Designing a minibinder against an MmcQ/YjbR family DNA-binding protein

The target is an MmcQ/YjbR family DNA-binding protein from Eubacteriales.

Target sequence: MRYAWIDDFLMKKAGVTKLPPQWNWIRYAVGEKMFAAVCLGENNQPYYITMKLEPTEGSFLRQQYDDIIPGYYMNKQHWNSINPNGEVEDDLLKDLLDKSYNLVLGGFSKRKQKEILESGDQ

Starting binder sequence: SEEEELIREIVSALKIDKPAISKMSIKEIEDVIERLIKMARKLKKLIAKKDPKSRKFLKKLYKRLEKLLAHLFSAMEKKQDEEDEEEDN

Modelled complex:
């Protein structure tokens, strides 16, 4: 399975949890707010990796990579979906997932961020 | 037929009152999203089987489903933000 490392990579980040499974997506959250998802098909293989990014960065990436599209079924301004069978390399995907986590985490108040990081998976 | 039933189901779902979505719980929105994604997947398979002239209406329905799904996901995100603000205050 391509990108098999995603679960371990994301779950090691402070405060990351999985939301309850629905519509065959593995949904990753920080502070119970989703920042990324592994969208599984009927064969339980990933057909998109979806994540929230700054709109300007998302737009730039979509110009550089045919494999990156506006979020599948999601808000097109912030969400981006990556074809797992394309040319996006692991290091880039790790950077994007990291940015997605920090974007959503940074959207909370400073008090809430501290609370999330102190009460994360300890 | 199963195709006609799918089309009727999709058309009915597309009539959802968008202002009413703001009153739905996160769980209710999630349930609607699940039903719509199942419909969208079935419709995509149907489109793949049809010749180009037969596809036009079905592709229009698919685009409308995508827009409704995007709206529902946005509404769910907004409700999560509102819950976070209440906890902070």
């Amino acid at each position: 399975m391509r990108y098999a490392w995603i679960d371990d990579f994301l779950m090691k980040k402070a405060g990351v949890t999985k939301l309850p499974p629905q519509w065959n997506w593995i949904r990753y959250a920080v502070g119970e707010k989703m920042f990324a998802a592994v969208c599984l098909g009927e064969n339980n293989q990933p057909y998109y990796i979806t994540m929230k990014l700054e709109p300007t960065e998302g737009s730039f990436l979509r110009q550089q990579y045919d494999d990156i599209i506006p979020g599948y079924y999601m808000n097109k301004q912030h969400w981006n979906s990556i074809n797992p069978n394309g040319e996006v390399e692991d290091d880039l995907l790790k950077d994007l997932l990291d940015k997605s986590y920090n974007l959503v985490l940074g959207g909370f108040s400073k008090r809430k961020q501290k609370e999330i990081l102190e009460s994360g998976d300890q | 037929s199963e195709e006609e039933e799918l089309i009727r189901e999709i058309v009915s779902a597309l009539k959802i009152d968008k202002p009413a979505i703001s009153k739905m719980s996160i769980k209710e929105i999630e349930d609607v999203i699940e039903r719509l994604i199942k419909m969208a997947r079935k419709l995509k398979k149907l489109i793949a089987k049809k010749d180009p002239k037969s596809r036009k209406f079905l592709k229009k329905l698919y685009k409308r489903l995508e827009k409704l799904l995007a709206h529902l996901f946005s509404a769910m995100e907004k409700k999560q933000d509102e819950e976070d603000e209440e906890e902070d205050n």

All structures and binding effects described here are computed predictions; none has been measured.

Variant 1. Lys45→Arg/Phe73→His probably makes no real difference to predicted affinity. In the binder's third helix, Arg45 keeps the salt bridge that lysine makes with target Glu42. In its fourth helix, Phe73 rests against target Trp23, Trp25, Tyr73 and Met74, whereas the smaller histidine reaches only Trp23 and Met74. The reduced contact seems tolerable, and the starting design remains the parent sequence.

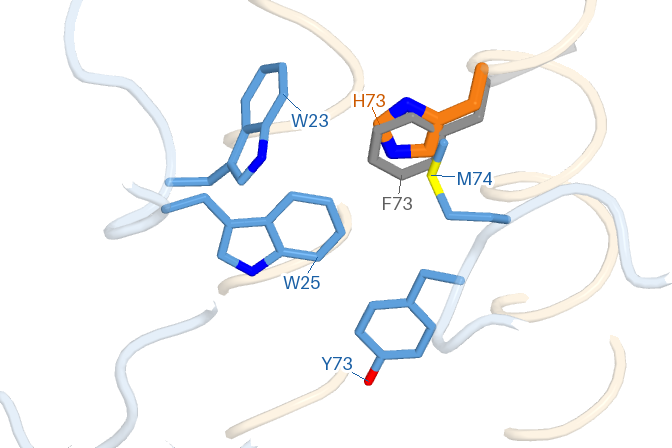
Phe73→His beside target Trp23, Trp25, Tyr73 and Met74; in the close-ups the old side chain is gray, the new one orange and the target's residues blue. In every panel, a dashed line is a polar contact in that particular model; a bond that most other predictions lack is treated as absent in the text.

Variant 2. Arg41→Pro/His71→Tyr/Gln80→Glu gives a binder predicted to be on par with the parent sequence. Proline cannot supply Arg41's hydrogen bond to the backbone of target Leu40, Glu80 gives up glutamine's contact with target Glu32 and Lys33, and position 71 stays out of the interface. Binder Glu30 also loses its salt bridge to target Arg27. New hydrogen bonds from binder Tyr62 and Glu77 to target Tyr72 and Trp79, respectively, may compensate. The changes are not kept.

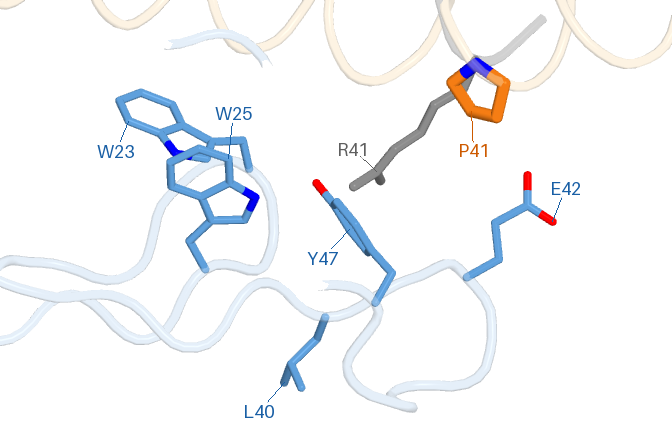
Arg41→Pro with target Trp23, Trp25, Leu40, Glu42 and Tyr47.

Variant 3. With Glu30→Arg/Ile37→Met applied, modelled binding is reduced. Both positions lie in the third helix. Arg30 stays against target Gln22 and Trp23 and adds a backbone hydrogen bond to the latter, but it replaces a salt bridge to target Arg27 with a like charge. That plausibly outweighs Met37's added contact with target Trp25, though the effects cannot be separated. The parent sequence stands.

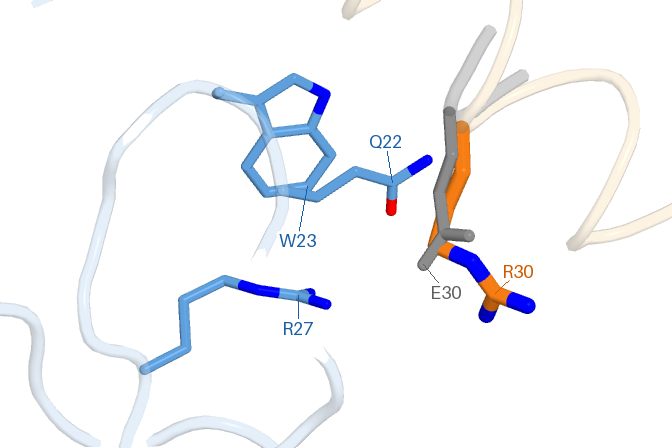
Glu30→Arg with target Gln22, Trp23 and Arg27.

Variant 4. Glu66→Ile/Ala70→Val is likely a large setback for predicted binding. In the parent's fourth helix, Glu66 lies against target Tyr73, and Ala70 forms a backbone-to-backbone hydrogen bond with the same residue. The variant cannot be placed reliably on the target. So close an approach may leave no room for valine at 70, but this is an inference from the parent, which is retained.

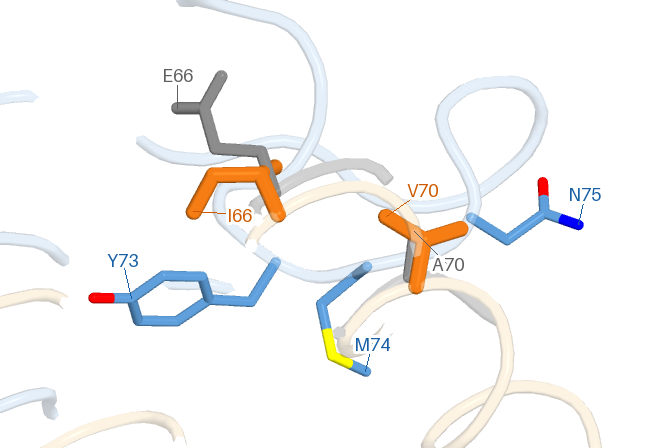
Ala70→Val and Glu66→Ile with target Tyr73, Met74 and Asn75.

Variant 5. Ser74→Asp/Glu77→Arg/Asp88→Leu probably brings a large loss in predicted affinity. No dependable bound structure emerges. In the parent, Ser74 only grazes target Asn75, but Glu77 pairs with target Lys52, and Asp88 bonds to target Ser109 and Arg111. Reversing one charge and removing the other presumably spoils the fourth helix's match to these basic residues. The variant is discarded.

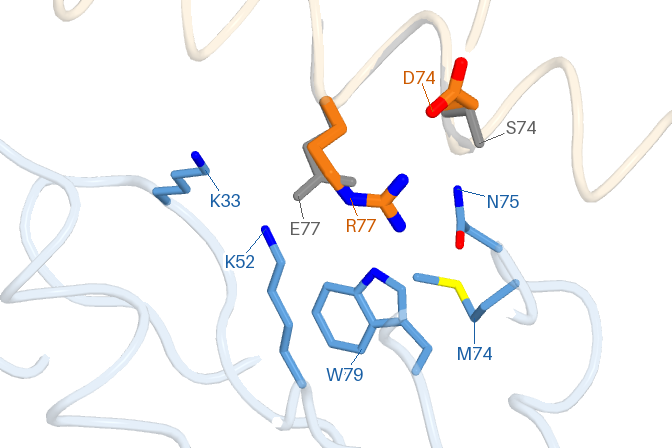
Glu77→Arg and Ser74→Asp, laid onto the parent's pose, with target Lys33, Lys52, Met74, Asn75 and Trp79.

Variant 6. Arg41→Met/Lys50→Ala/Phe73→His gives a binder predicted to be far better than the parent sequence. Met41 trades arginine's hydrogen bond for contact with target Tyr47 and Tyr73, rings that suit a flexible, nonpolar side chain. Binder His73 now sits against target Met74 and Trp79 and hydrogen-bonds to the backbone of Asn75, which phenylalanine's ring cannot do. Binder Glu30 and Asp31 gain hydrogen bonds around target Gln22, while position 50, in a loop, stays clear of the target. Histidine brought no gain in variant 1, so the benefit probably depends on its companions. This becomes the parent sequence.

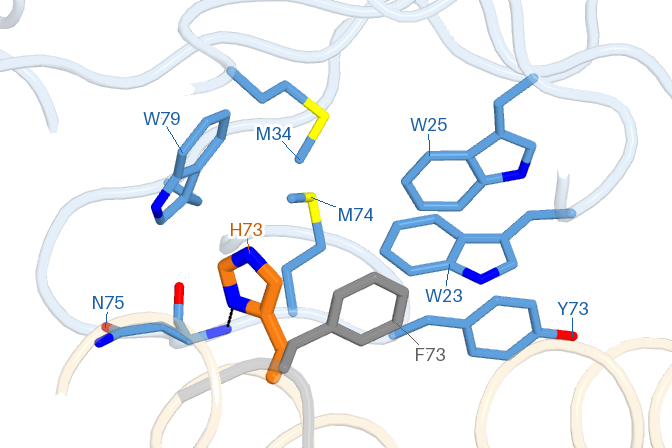
Phe73→His with target Trp23, Trp25, Met34, Tyr73, Met74, Asn75 and Trp79.

Variant 7. With Glu34→Asp/Glu86→Ala applied, modelled binding is greatly reduced. The shorter Asp34, in the third helix, keeps glutamate's contact and hydrogen bond with target Trp23 but no longer reaches Gln22. Position 86 has no lasting contact in either form. Elsewhere, binder Met41 comes away from target Tyr47 and Tyr73, which may matter, but the local contacts do not explain so large a drop. Neither change is adopted here.

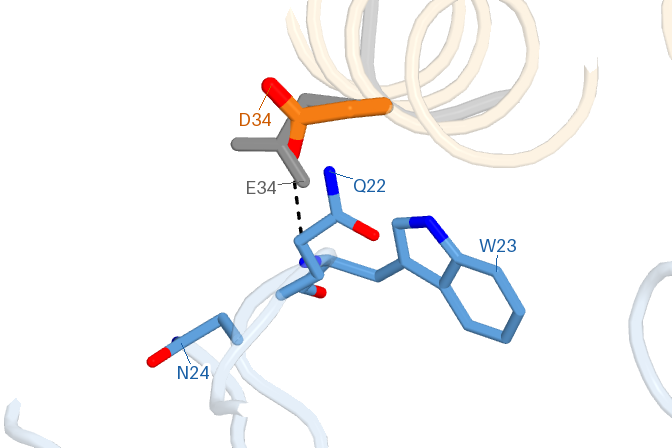
Glu34→Asp with target Gln22, Trp23 and Asn24.

Variant 8. Glu30→Ser/Leu69→Tyr/Glu87→Asp is likely a setback for predicted binding. Ser30 loses all of glutamate's contacts, including the salt bridge to target Arg27, and Asp87 loses the one to target Lys112. Leu69 touches only target Tyr73, whereas the bulkier tyrosine also reaches Trp23 and hydrogen-bonds to Gln22. The binder shifts on the target, and these new contacts apparently fail to repay the losses. The parent sequence is unchanged.

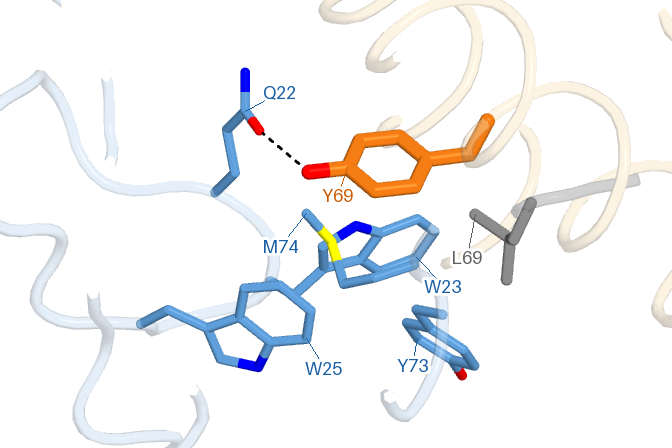
Leu69→Tyr with target Gln22, Trp23, Trp25, Tyr73 and Met74.

Variant 9. Ala70→Gln/Ser74→Gln/Asp88→Ala probably causes a large loss in predicted affinity. The position of the bound variant is uncertain. In the parent, Ala70 nestles against target Met74 and Ser74 hydrogen-bonds to target Asn75, so longer side chains may crowd this loop. Alanine at 88 also cannot reproduce aspartate's bonds to target Ser109 and Arg111. None of the changes is kept.

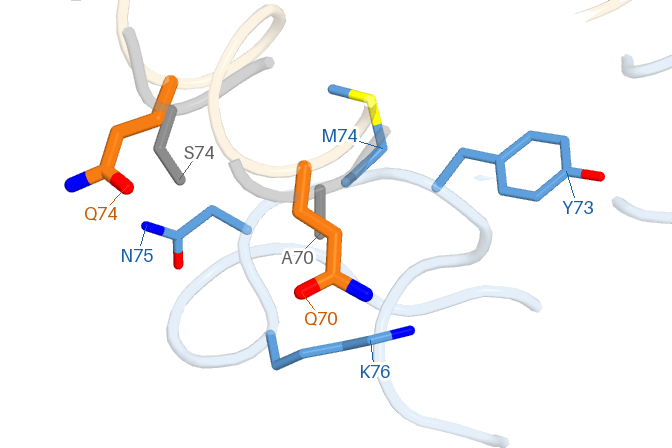
Ala70→Gln and Ser74→Gln with target Tyr73, Met74, Asn75 and Lys76.

Variant 10. Tyr62→Phe/Leu69→Ala/His73→Gly gives a binder predicted to be far poorer than the parent sequence. Each change trims a fourth-helix side chain. Phe62 lacks the hydroxyl for hydrogen bonding to target Tyr72 and Tyr73, and Gly73 gives up histidine's hold on target Met74, Asn75 and Trp79, although Ala69 still touches target Tyr73. Glycine may also loosen the helix. The parent sequence is retained.

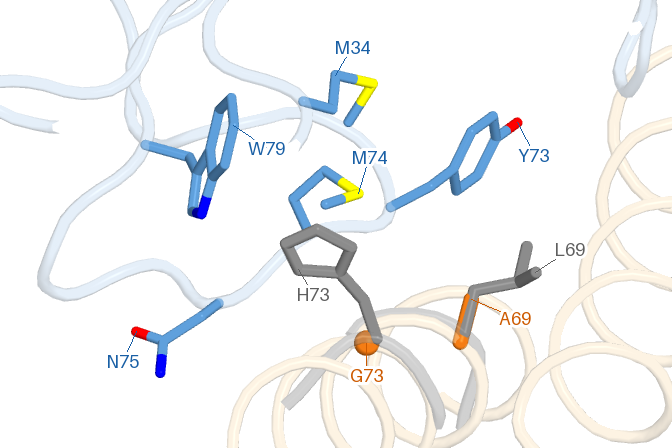
His73→Gly and Leu69→Ala with target Met34, Tyr73, Met74, Asn75 and Trp79.

Variant 11. With Lys44→Tyr/Tyr62→Gln/Glu87→Gln applied, modelled binding falls sharply. Lys44 only brushes target Tyr72 and Tyr73, and tyrosine finds no stable contact in its place. Gln62, although polar, makes none of Tyr62's bonds to those residues, suggesting that the ring's reach and shape count. Gln87 exchanges the salt bridge with target Lys112 for a backbone hydrogen bond to Arg111. Binder His73 and Glu77 also lose their bonds to target Asn75. The variant is set aside.

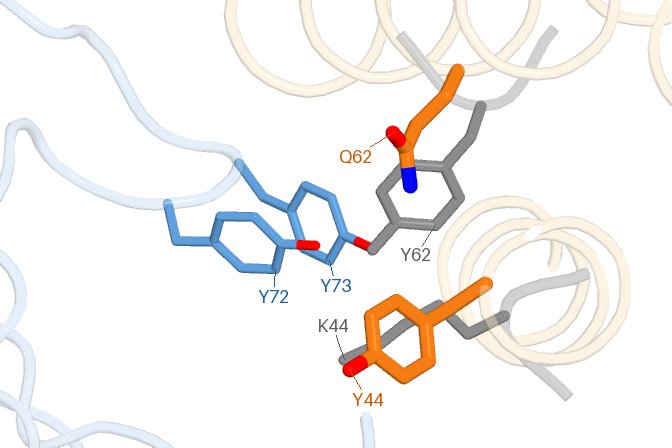
Tyr62→Gln and Lys44→Tyr with target Tyr72 and Tyr73.

Variant 12. Val32→Ala/Glu34→Asp/Glu66→Ala is likely an improvement in predicted binding. Position 32 stays outside the interface, Asp34 keeps the hydrogen bond to the backbone of target Trp23, and Ala66 still meets target Tyr73. Removing a charge beside that ring may help, though the contacts show no clear cause. Since Asp34 also appears in variant 7, it is evidently acceptable in some combinations and cannot take sole blame there. All three changes enter the parent sequence.

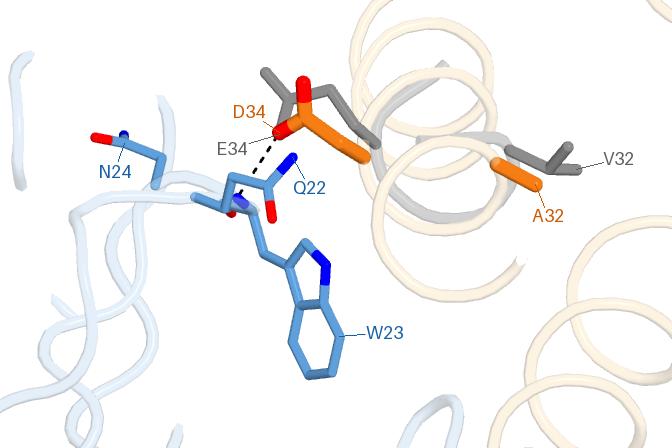
Glu34→Asp and Val32→Ala with target Gln22, Trp23 and Asn24.

Variant 13. Lys23→Ala/Ala66→Thr probably yields a gain in predicted affinity. Binder position 23, in the second helix, does not engage the target before or after. Thr66 keeps the contact with target Tyr73 and may fill the space slightly better than alanine without restoring a charge. Binder Ala70 loses its contact with target Met74, and the source of the gain is unclear. This becomes the parent sequence.

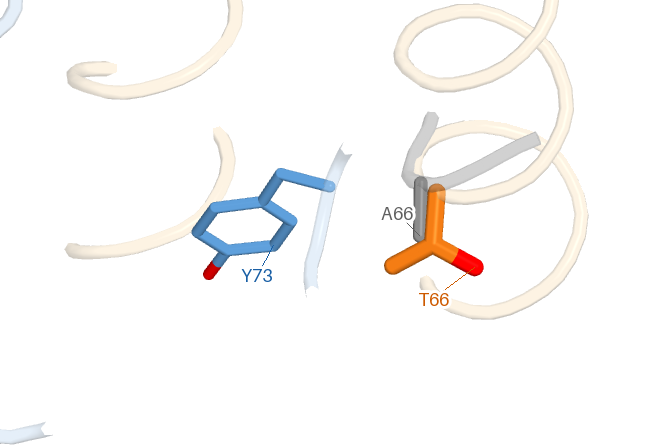
Ala66→Thr with target Tyr73.

Variant 14. Lys45→Arg/Ala70→Leu/Glu77→Leu gives a binder predicted to be far poorer than the parent sequence. No convincing complex is obtained. Arg45 was tolerated in variant 1, so suspicion falls on the other two. Leu70 adds bulk beside the target loop from Tyr73 to Lys76, and Leu77 cannot replace glutamate's salt bridge to target Lys52 or its hydrogen bonds to Asn75 and Trp79. The changes are dropped.

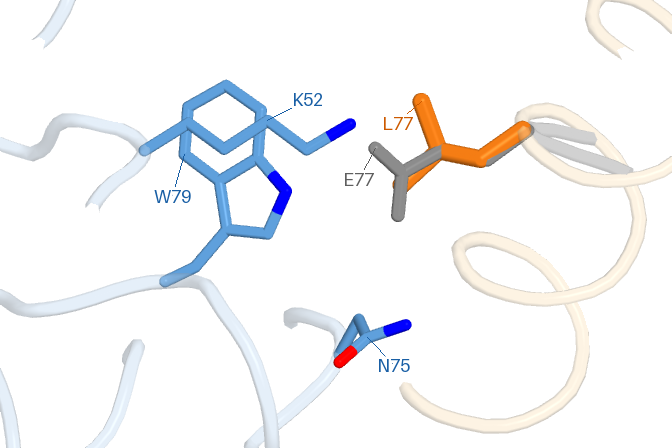
Glu77→Leu, laid onto the parent's pose, with target Lys52, Asn75 and Trp79.

Variant 15. With Glu77→Asp/Glu87→Gly applied, modelled binding is greatly reduced. Asp77 retains the charge and the hydrogen bond to target Trp79 but no longer reaches Lys52 or Asn75, which suggests that length matters as well as charge. Glu87 only skims target Lys112 in this parent, so glycine removes little contact, though it could fray the end of the helix. The parent sequence stands.

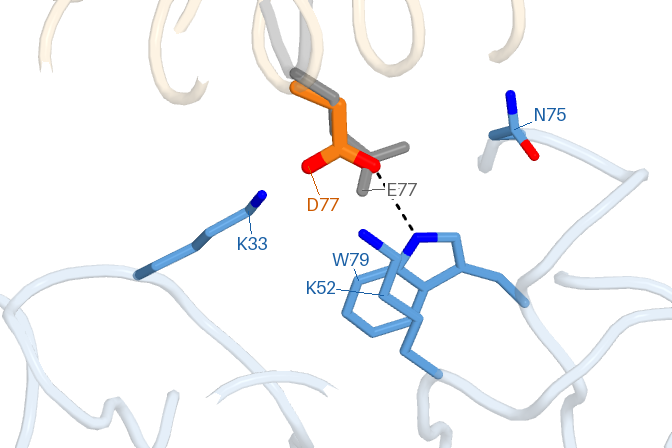
Glu77→Asp with target Lys33, Lys52, Asn75 and Trp79.

Variant 16. Met41→Ile/Asp81→Tyr is likely a major setback for predicted binding. The shorter, branched Ile41 loses methionine's contact with target Tyr47 and Tyr73 and just grazes Glu42, so nonpolar character alone seems insufficient. Tyr81 lies against target Lys33 but cannot form aspartate's salt bridge with it. Either loss could contribute, and neither change is kept.

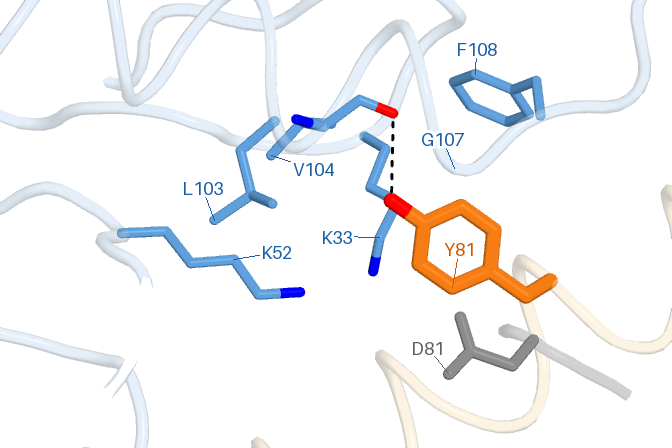
Asp81→Tyr with target Lys33, Lys52, Leu103, Val104, Gly107 and Phe108.

Variant 17. Ala40→His/Glu77→Lys/Asp88→Lys probably brings a large loss in predicted affinity. The variant has no well-defined place on the target. Judging from the parent, histidine may crowd target Tyr73 where Ala40 fits closely, Lys77 would face the like charge of target Lys52, and Lys88 replaces the aspartate that hydrogen-bonds to target Ser109. The parent sequence is retained.

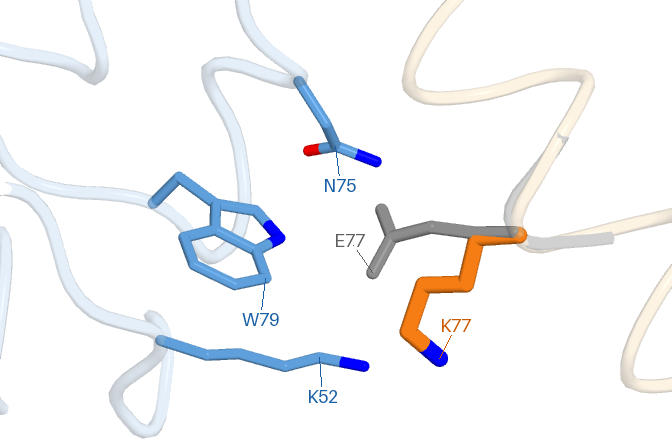
Glu77→Lys, laid onto the parent's pose, with target Lys52, Asn75 and Trp79.

Variant 18. Ala40→Trp/Ala70→Val gives a binder predicted to be far poorer than the parent sequence. Its binding arrangement cannot be modelled with confidence. Both alanines sit near target Tyr73, one in the third helix and one in the fourth, and larger side chains plausibly keep these helices from settling around it. The variant is not carried forward.

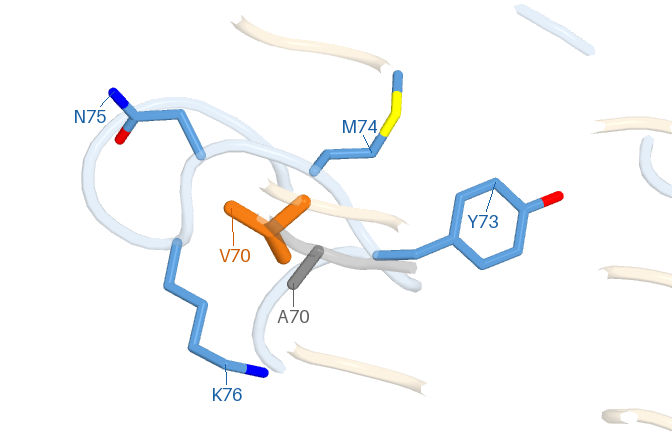
Ala70→Val with target Tyr73, Met74, Asn75 and Lys76.

The best design is variant 13, which has a confidently modelled interface and is predicted to bind far better than the start. It carries Lys23→Ala/Val32→Ala/Glu34→Asp/Arg41→Met/Lys50→Ala/Glu66→Thr/Phe73→His.

Final binder sequence: SEEEELIREIVSALKIDKPAISAMSIKEIEDAIDRLIKMAMKLKKLIAKADPKSRKFLKKLYKRLTKLLAHLHSAMEKKQDEEDEEEDN

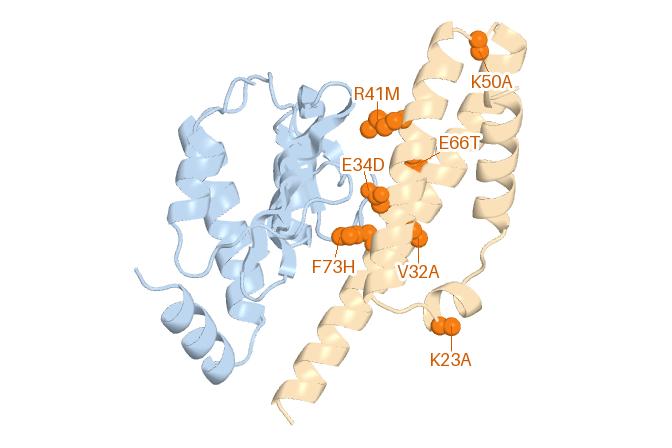
The whole final complex, with the target in pale blue, the binder in pale orange and the side chains that differ from the start as orange spheres.

The predictions favor a binder that covers target Trp23 and Tyr73 with its third and fourth helices. Because every variant combines changes, the preferences at single positions remain inferences. Around target Trp23, they favor nonpolar contact from binder Ile33, Ile37 and Met76, a hydrogen-bonding acid at 34, and a glutamate at 30 to pair with target Arg27. Around target Tyr73, they favor a flexible methionine at 41, a hydrogen-bonding tyrosine at 62, a small uncharged residue at 66, leucine at 69, and alanine at 40 and 70.

Farther along the fourth helix, the favored side chains are polar. Binder His73 and Ser74 hydrogen-bond to target Asn75, and a full-length glutamate at 77 links target Lys52, Asn75 and Trp79. Binder Asp81 and Asp84 pair with target Lys33, and Asp88 bonds to target Ser109. Back in the third helix, a basic residue at 45 complements target Glu42.

The predictions argue against enlarging binder positions 40, 70 or 74, stripping the polar rings from 62 or 73, shortening Glu77, and removing or reversing the negative charges at 30, 77, 81 and 88.